Designing a minibinder against a DinB family protein

A histidine, flanked by others on the same helix, marks the site explored here on a DinB family protein from Bacteroidota. Its ring can both pack against side chains and form hydrogen bonds, and the helices and loops around it mix greasy, polar and charged residues.

The target, possibly one domain of the full protein: MKIYCQENLNEIKKVLIQLTNDQYAYPSTTLFGATIGQHVRHILEFYQSVFNGLKTKVINYDNRERNLLIETDSAYAIQIIDLINSQLALNIPDESLVLEGNFCAEEGKEMTIQTSFLRELAYCLEHSIHHQALIKVGLLDVNCISYIDETFGLAPATIRYRKICAQ

The starting 75-residue minibinder: GGDDDEDLRAKYEAALARLKELRDEALDPDSPRSRSSISADFFSMYVEVRQLADKSGVEEPDDDFAEFFEVFAFR

Computed backbone of the complex, before any changes:
């Protein structure tokens, strides 16, 4: 699990190294004014929520700290990726955690779910793939689609299917 | 036809049809796939549609997808 998260984050890092801050923070009309940086911040703050939750034994993605420097400064976002990669490289065994949140549009529907560290890393990976697909749209809008390969932002099942069709 | 322009137009039309299927799947409450998986496929196919439109000189179909982008762009 951790290696797949690191590989995914490294795909994002390869893109960020090539972007200017103007491209990174460009409000995409197709994304309703959202920026590549906003989607990157979303990805990285979910990982940060998991690692912070190791200290408290509780993860709550709704209460995550939001750092707008991550979404406006690509070099800073790269530093955060490097930090998360270092945390993923630590020999941390799977651990029981509690996930808190309100998964309903209605107020006051907070619940707790038993989960684990590796299970939440798997969620961070899937969440990242979703946002990478949106980052791909943003890259097209700033004429930087050549900065990624054709598997960027694809679910693993889709990559396997395309390999069959390419044969 | 049979030249590259007709091949690109056929690829564009096939990609656009697939994009519409993914939109309809994502909006279907009875779909067996996770919305996260469907949306990832949708946005990647949207990029392919735009690239094919640019290569073939056809207009991009933006009105068909505005609601979908609004729902999924910030999830």
């Amino acid at each position: 699990m951790k290696i797949y998260c690191q590989e995914n984050l490294n795909e994002i890092k390869k893109v960020l190294i090539q972007l200017t801050n103007d491209q990174y923070a460009y409000p995409s009309t197709t994304l309703f004014g959202a920026t590549i940086g906003q989607h990157v911040r979303h990805i990285l703050e979910f990982y940060q929520s998991v690692f912070n939750g190791l200290k408290t034994k509780v993860i709550n993605y709704d209460n995550r700290e939001r750092n707008l420097l991550i979404e406006t400064d690509s070099a800073y976002a790269i530093q955060i990726i490097d930090l998360i990669n270092s945390q993923l490289a630590l020999n941390i065994p799977d651990e029981s955690l509690v996930l808190e949140g309100n998964f309903c549009a209605e107020e006051g529907k907070e619940m707790t779910i038993q989960t684990s560290f590796l299970r939440e890393l798997a969620y961070c990976l899937e969440h990242s793939i979703h946002h990478q697909a949106l980052i791909k749209v943003g890259l097209l809008d700033v004429n930087c689609i050549s900065y990624i390969d054709e598997t960027f932002g694809l679910a693993p099942a889709t990559i396997r299917y395309r390999k069959i069709c390419a044969q | 036809g049979g030249d590259d322009d007709e091949d690109l137009r056929a690829k564009y039309e096939a990609a656009l049809a697939r994009l519409k299927e993914l939109r309809d799947e994502a909006l279907d409450p009875d779909s067996p796939r996770s919305r996260s998986s469907i949306s990832a496929d949708f946005f990647s196919m949207y990029v392919e549609v735009r690239q094919l439109a640019d290569k073939s000189g056809v207009e991009e179909p933006d009105d068909d997808f505005a609601e979908f982008f609004e729902v999924f762009a910030f999830r």

All structures and binding effects below came from a structure prediction model, not from laboratory tests. A script chose the mutations, and each mutant was built on and compared with the best design so far, the baseline. Mutations always refer to the binder, which began without a reliably modelled position on the target.

Mutant 1. With p.Met45Trp and p.Glu70Phe, the binder was predicted to bind more loosely. These put large aromatic rings on its second and third helices. Such rings can anchor an interface if they find a pocket, but the model placed neither version confidently, so no contact explained the decline. The baseline stayed.

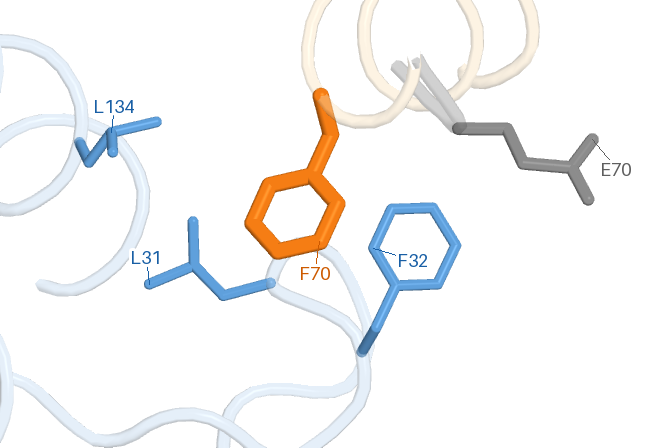
Close-up of p.Glu70Phe with target Leu31, Phe32 and Leu134, the old binder laid onto the new pose, showing the old side chain in gray, the new in orange and target residues in blue. These views use one predicted model apiece and draw its polar contacts as dashes; the text counts only contacts that most of the models share.

Mutant 2. Think of p.Met45Ile with p.Tyr46His as a predicted downgrade to binding. In the second helix, a flexible side chain became branched and its aromatic neighbour became smaller and more polar. The docking remained too uncertain to suggest a cause, and both mutations were dropped.

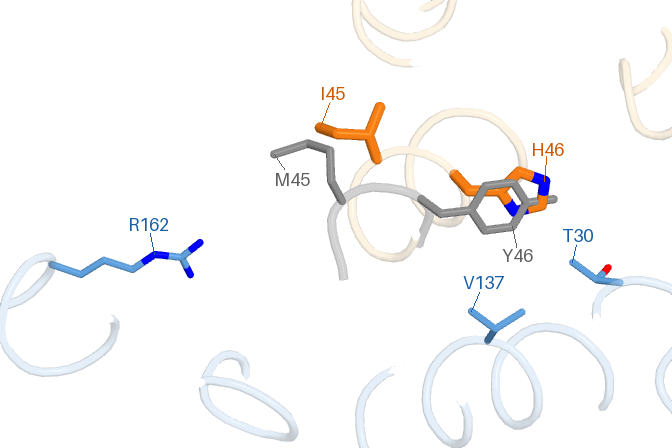
Close-up of p.Tyr46His and p.Met45Ile with target Thr30, Val137 and Arg162.

Mutant 3. For p.Glu70Lys and p.Arg75Thr, the forecast was a probable wash. One reversed a charge on the third helix, and the other removed the positive side chain from the binder's last residue. No dependable binding mode emerged, and neither was kept.

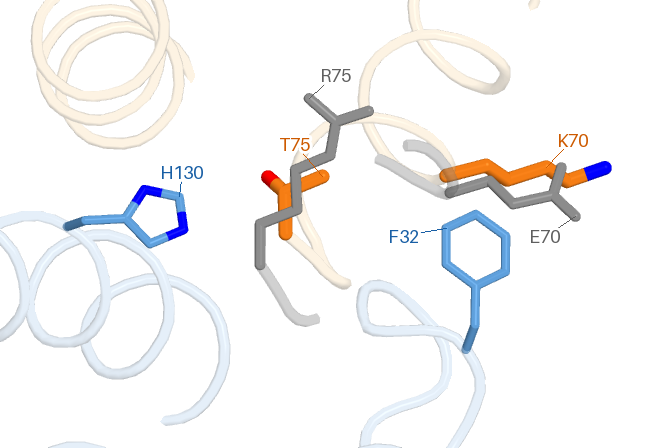
Close-up of p.Arg75Thr and p.Glu70Lys with target Phe32 and His130.

Mutant 4. Following p.Glu70Lys and p.Arg75Pro, the modelled complex was about equally stable. Ending the chain with a rigid proline did no more than threonine had to settle the binder on the target. The starting design remained the baseline.

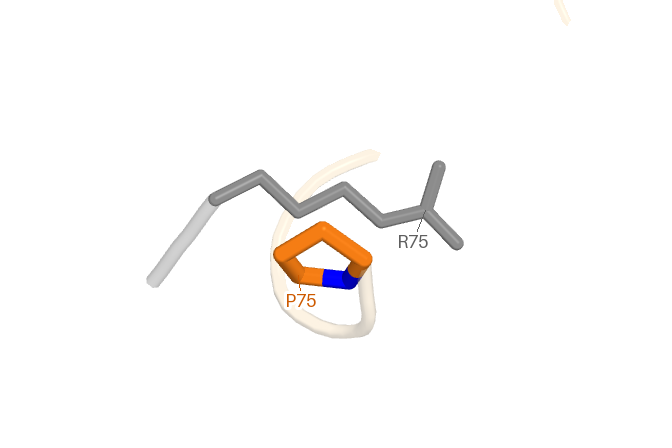
Close-up of p.Arg75Pro, the old binder laid onto the new pose, with no target residue near enough to draw.

Mutant 5. After p.Glu48Leu and p.Phe72Asn, the binder was expected to bind more loosely. The second helix traded an acid for a hydrocarbon, and the third traded a ring for a small amide. There were still no trustworthy contacts to interpret, and the pair was discarded.

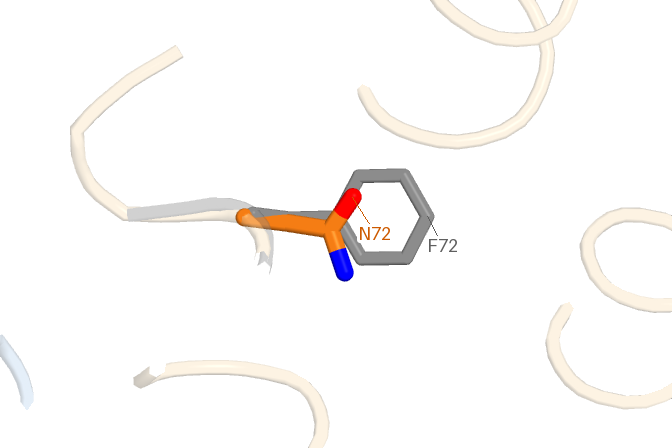
Close-up of p.Phe72Asn, with no target residue within drawing range.

Mutant 6. The p.Ser36Asn and p.Phe69Tyr variant's predicted grip was far tighter than before. A confident pose replaced the uncertain one. Asn36, on the second helix, rested against target Glu126 and His130, a polar patch suited to an amide. Tyr69, on the third, packed against target Leu31, Phe32 and Leu134 and hydrogen-bonded to the Leu31 backbone. Tyrosine keeps phenylalanine's greasy ring and adds a hydroxyl, which plausibly helped fix its position, though either mutation could have driven the gain. This became the baseline.

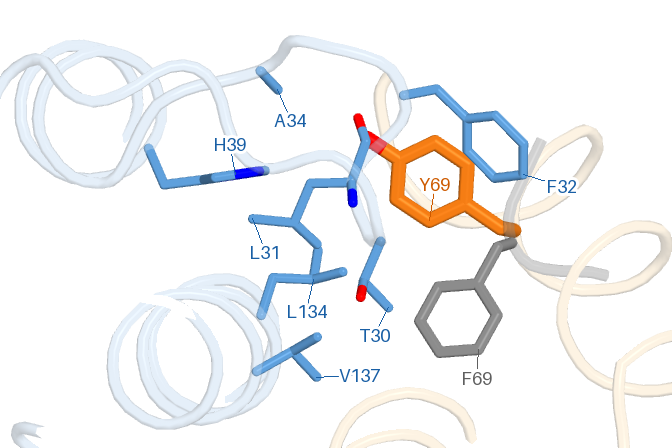
Close-up of p.Phe69Tyr with target residues including Leu31, Phe32 and Leu134.

Mutant 7. With p.Asp41Leu and p.Phe65Tyr, the binder was predicted to hold the target more loosely. Leucine still touched target Thr158 from the second helix but could not make the hydrogen bond that Asp41 had. On the third helix, Tyr65 stayed against target Phe32 and swapped packing on Thr30 for a hydrogen bond to its backbone. Binder Tyr46 also lost Thr30, while binder Phe43 reached target Val137. The new hydrogen bond apparently did not make up for the losses, and the baseline stood.

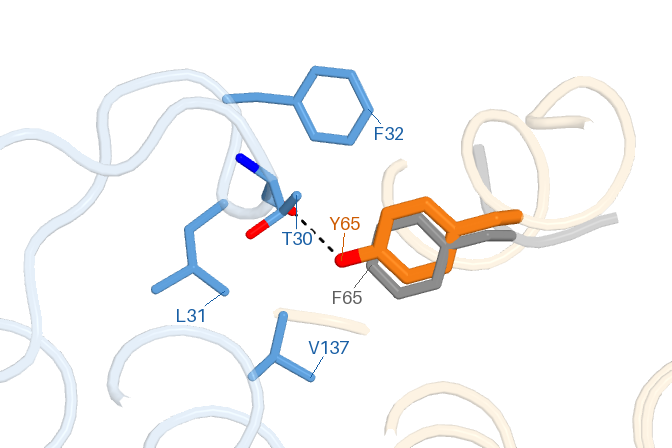
Close-up of p.Phe65Tyr with target Thr30, Leu31, Phe32 and Val137.

Mutant 8. Think of p.Asn36Thr with p.Glu48Gln as a large downgrade in predicted binding. Asn36 had lain against target Glu126 and His130, and Glu48 had formed a salt bridge with target Arg162. Now the model could no longer place the binder confidently. Threonine is shorter and branched, while glutamine has glutamate's shape without its charge, so either could have undone the fit. Neither was retained.

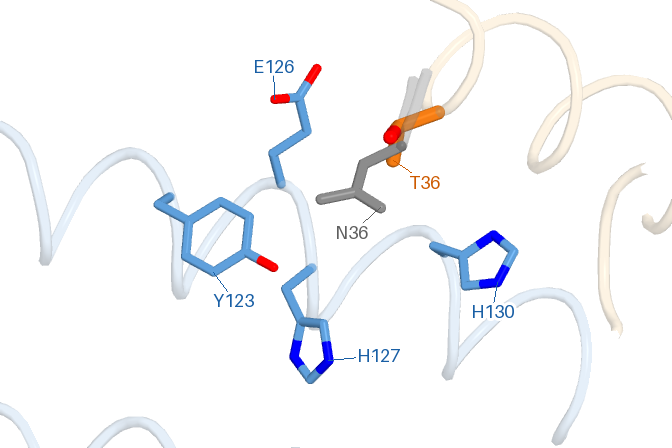
Close-up of p.Asn36Thr with target Tyr123, Glu126, His127 and His130.

Mutant 9. For p.Ser44Asn and p.Tyr69Glu, the model pointed to a probable impairment. Asn44, on the second helix, preserved serine's hydrogen bonds to target Lys136 and the Gly153 backbone, and added packing on Leu154. Glu69 kept only target Phe32, giving up Leu31 and Leu134. The pose shifted, and binder Ser39, Ala40 and Asp41 lost contacts with target His130, Ile129 and Thr158, respectively. An acid replacing a ring in a hydrophobic patch seemed the likelier cause. The baseline was unchanged.

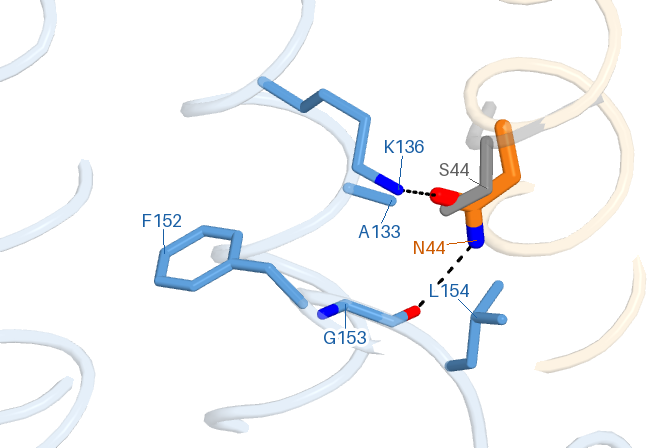
Close-up of p.Ser44Asn with target residues including Lys136, Gly153 and Leu154.

Mutant 10. Following p.Arg50Leu and p.Phe65Pro, the computed complex was less stable. From the second helix, Arg50 had packed on target Leu140, hydrogen-bonded to Thr30 and formed a salt bridge with Asp141. Leucine reproduced only the packing. Pro65 merely grazed target Phe32, where phenylalanine had covered both it and Thr30. Other contacts rearranged, with binder Tyr69 gaining a hydrogen bond to target His39 and binder Tyr46 leaving target Thr30 and Val137. Losing the charge or the ring could account for the result, and both mutations were set aside.

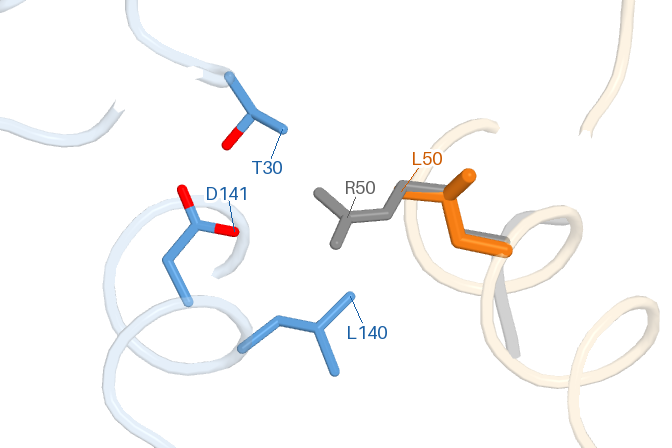
Close-up of p.Arg50Leu with target Thr30, Leu140 and Asp141.

Mutant 11. After p.Glu48Ile and p.Phe74Tyr, the binder was expected to bind more loosely. Ile48 only brushed target Arg162, with no charge to sustain the salt bridge. In the binder's tail, Phe74 had nestled against target Ala34, His39 and His42, but Tyr74 made no lasting contact. Perhaps that spot had no room for a hydroxyl, although the two mutations' effects could not be separated. The baseline held.

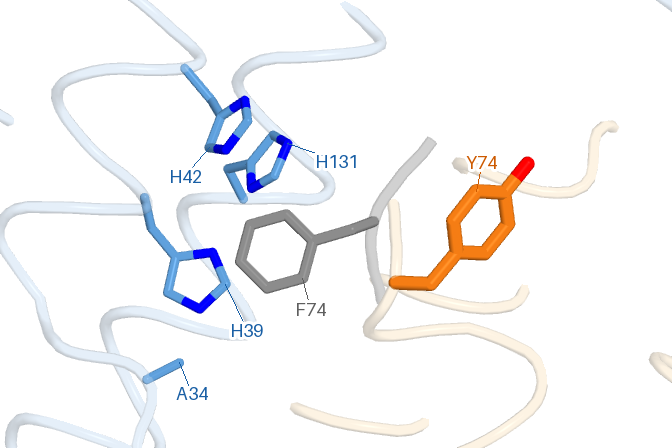
Close-up of p.Phe74Tyr with target Ala34, His39, His42 and His131.

Mutant 12. The p.Pro32Arg and p.Phe68Leu variant's modelled grip was tighter than before. Neither position, one in a loop and one in the third helix, touched the target consistently before or after. Elsewhere, binder Ser39 gained packing on target His130 and binder Phe74 on target Gln38, while binder Phe43, Tyr46 and Ala73 each lost some. The contacts did not clearly explain the gain, which may have come from how the binder held its helices. Both mutations entered the baseline.

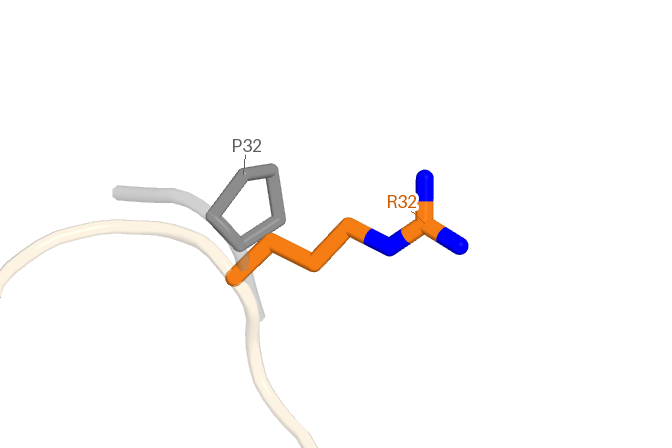
Close-up of p.Pro32Arg, with no target residue close enough to show.

Mutant 13. With p.Leu27Pro and p.Ala66Gln, the binder was predicted to bind far more loosely. Position 27, in the first helix, had no steady contact either way, and Gln66 packed on target Phe32 as alanine had. Yet binder Phe74 came away from target Ala34, Gln38 and His39. Proline may have distorted the scaffold, since it lacks the backbone hydrogen that helices rely on, or the larger glutamine may have nudged the third helix. Neither was carried forward.

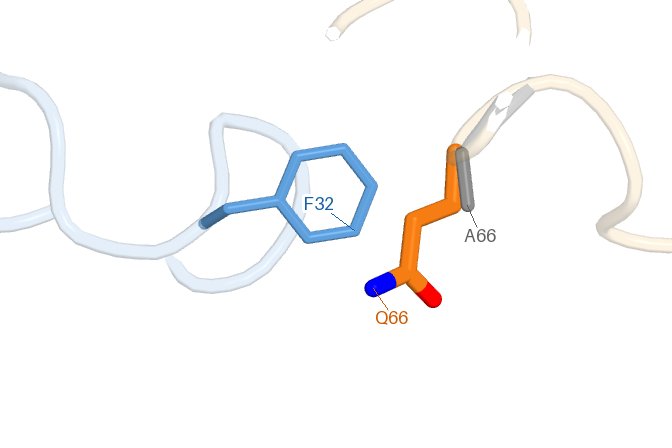
Close-up of p.Ala66Gln with target Phe32.

Mutant 14. Think of p.Phe43Tyr with p.Glu48Ser as a large predicted downgrade. Phe43, on the second helix, had packed against target Ala133 and Leu134, and Glu48 had paired with target Arg162. The mutant had no reliable docking at all. A hydroxyl may have suited that greasy surface poorly, and serine could not supply the salt bridge. Every replacement of Glu48 had removed its charge and fared worse, though always alongside another mutation. The baseline remained.

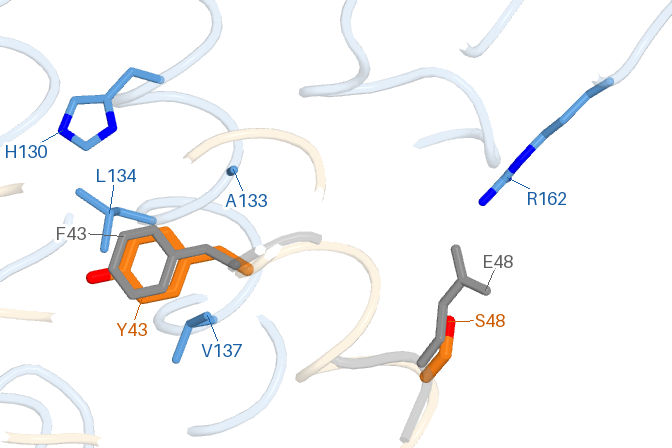
Close-up of p.Phe43Tyr and p.Glu48Ser with target His130, Ala133, Leu134, Val137 and Arg162.

Mutant 15. For p.Asp3Leu and p.Ser37Leu, the forecast was a probable improvement. Position 3, in the opening loop, made no steady contact in either form. On the second helix, Ser37 had scarcely reached target Glu126 and Ala155, whereas Leu37 packed against both and against Ile129. New hydrogen bonds joined binder Asp41 to the target's Ala155 backbone, and the binder's Ala73 backbone to target His130. Leucine filling spare space was the natural reading, though it was never tested alone. The pair became part of the baseline.

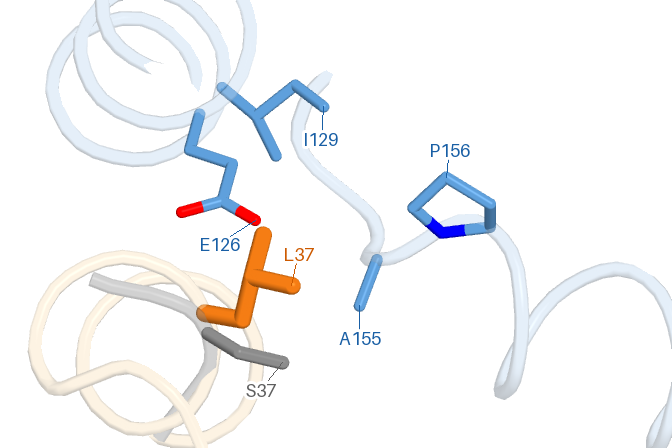
Close-up of p.Ser37Leu with target Glu126, Ile129, Ala155 and Pro156.

Mutant 16. Following p.Lys11Arg and p.Glu70Lys, the predicted complex was about equally stable. These positions, on the first and third helices, had no persistent target contacts before or after, which fitted their tolerance of change. The hydrogen bond from the binder's Ala73 backbone to target His130 disappeared without evident cost. Neither mutation was adopted.

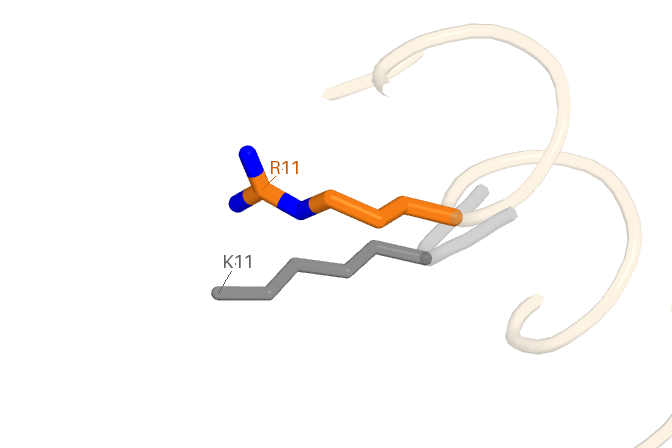
Close-up of p.Lys11Arg, with no target residue near enough to appear.

The best design was mutant 15, carrying p.Asp3Leu, p.Pro32Arg, p.Ser36Asn, p.Ser37Leu, p.Phe68Leu and p.Phe69Tyr. It had a confidently modelled interface and far better predicted binding than the start.

Its sequence: GGLDDEDLRAKYEAALARLKELRDEALDPDSRRSRNLISADFFSMYVEVRQLADKSGVEEPDDDFAELYEVFAFR

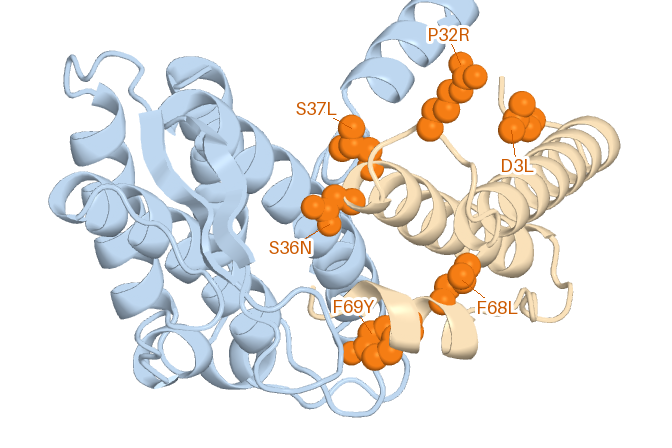
The whole final complex, with the target in pale blue, the binder in pale orange and side chains that differ from the start as orange spheres.

The predictions favored an interface carried by the binder's second helix, third helix and tail, though paired mutations left each residue's share uncertain. On the second helix, they favored Asn36 against target Glu126, His127 and His130, with hydrophobic Leu37 beside target Ile129 and Phe43 on target Ala133 and Leu134. Polar residues along that helix each had a matching partner: Asp41 with target Thr158, Ser44 with target Lys136, Glu48 with target Arg162, and Arg50 with target Asp141.

Further along, the predictions favored aromatic rings: Phe65 and Tyr69 around target Phe32, with Tyr69 also bonding to the target's Leu31 backbone, and Phe74 against target His39 and His42. They argued against removing the binder's charges at 41, 48 or 50, putting an acid at 69, or introducing proline into its helices. Tyrosine was favored only selectively, appearing in a better mutant at 69 but in worse ones at 43, 65 and 74, where phenylalanine remained the safer choice.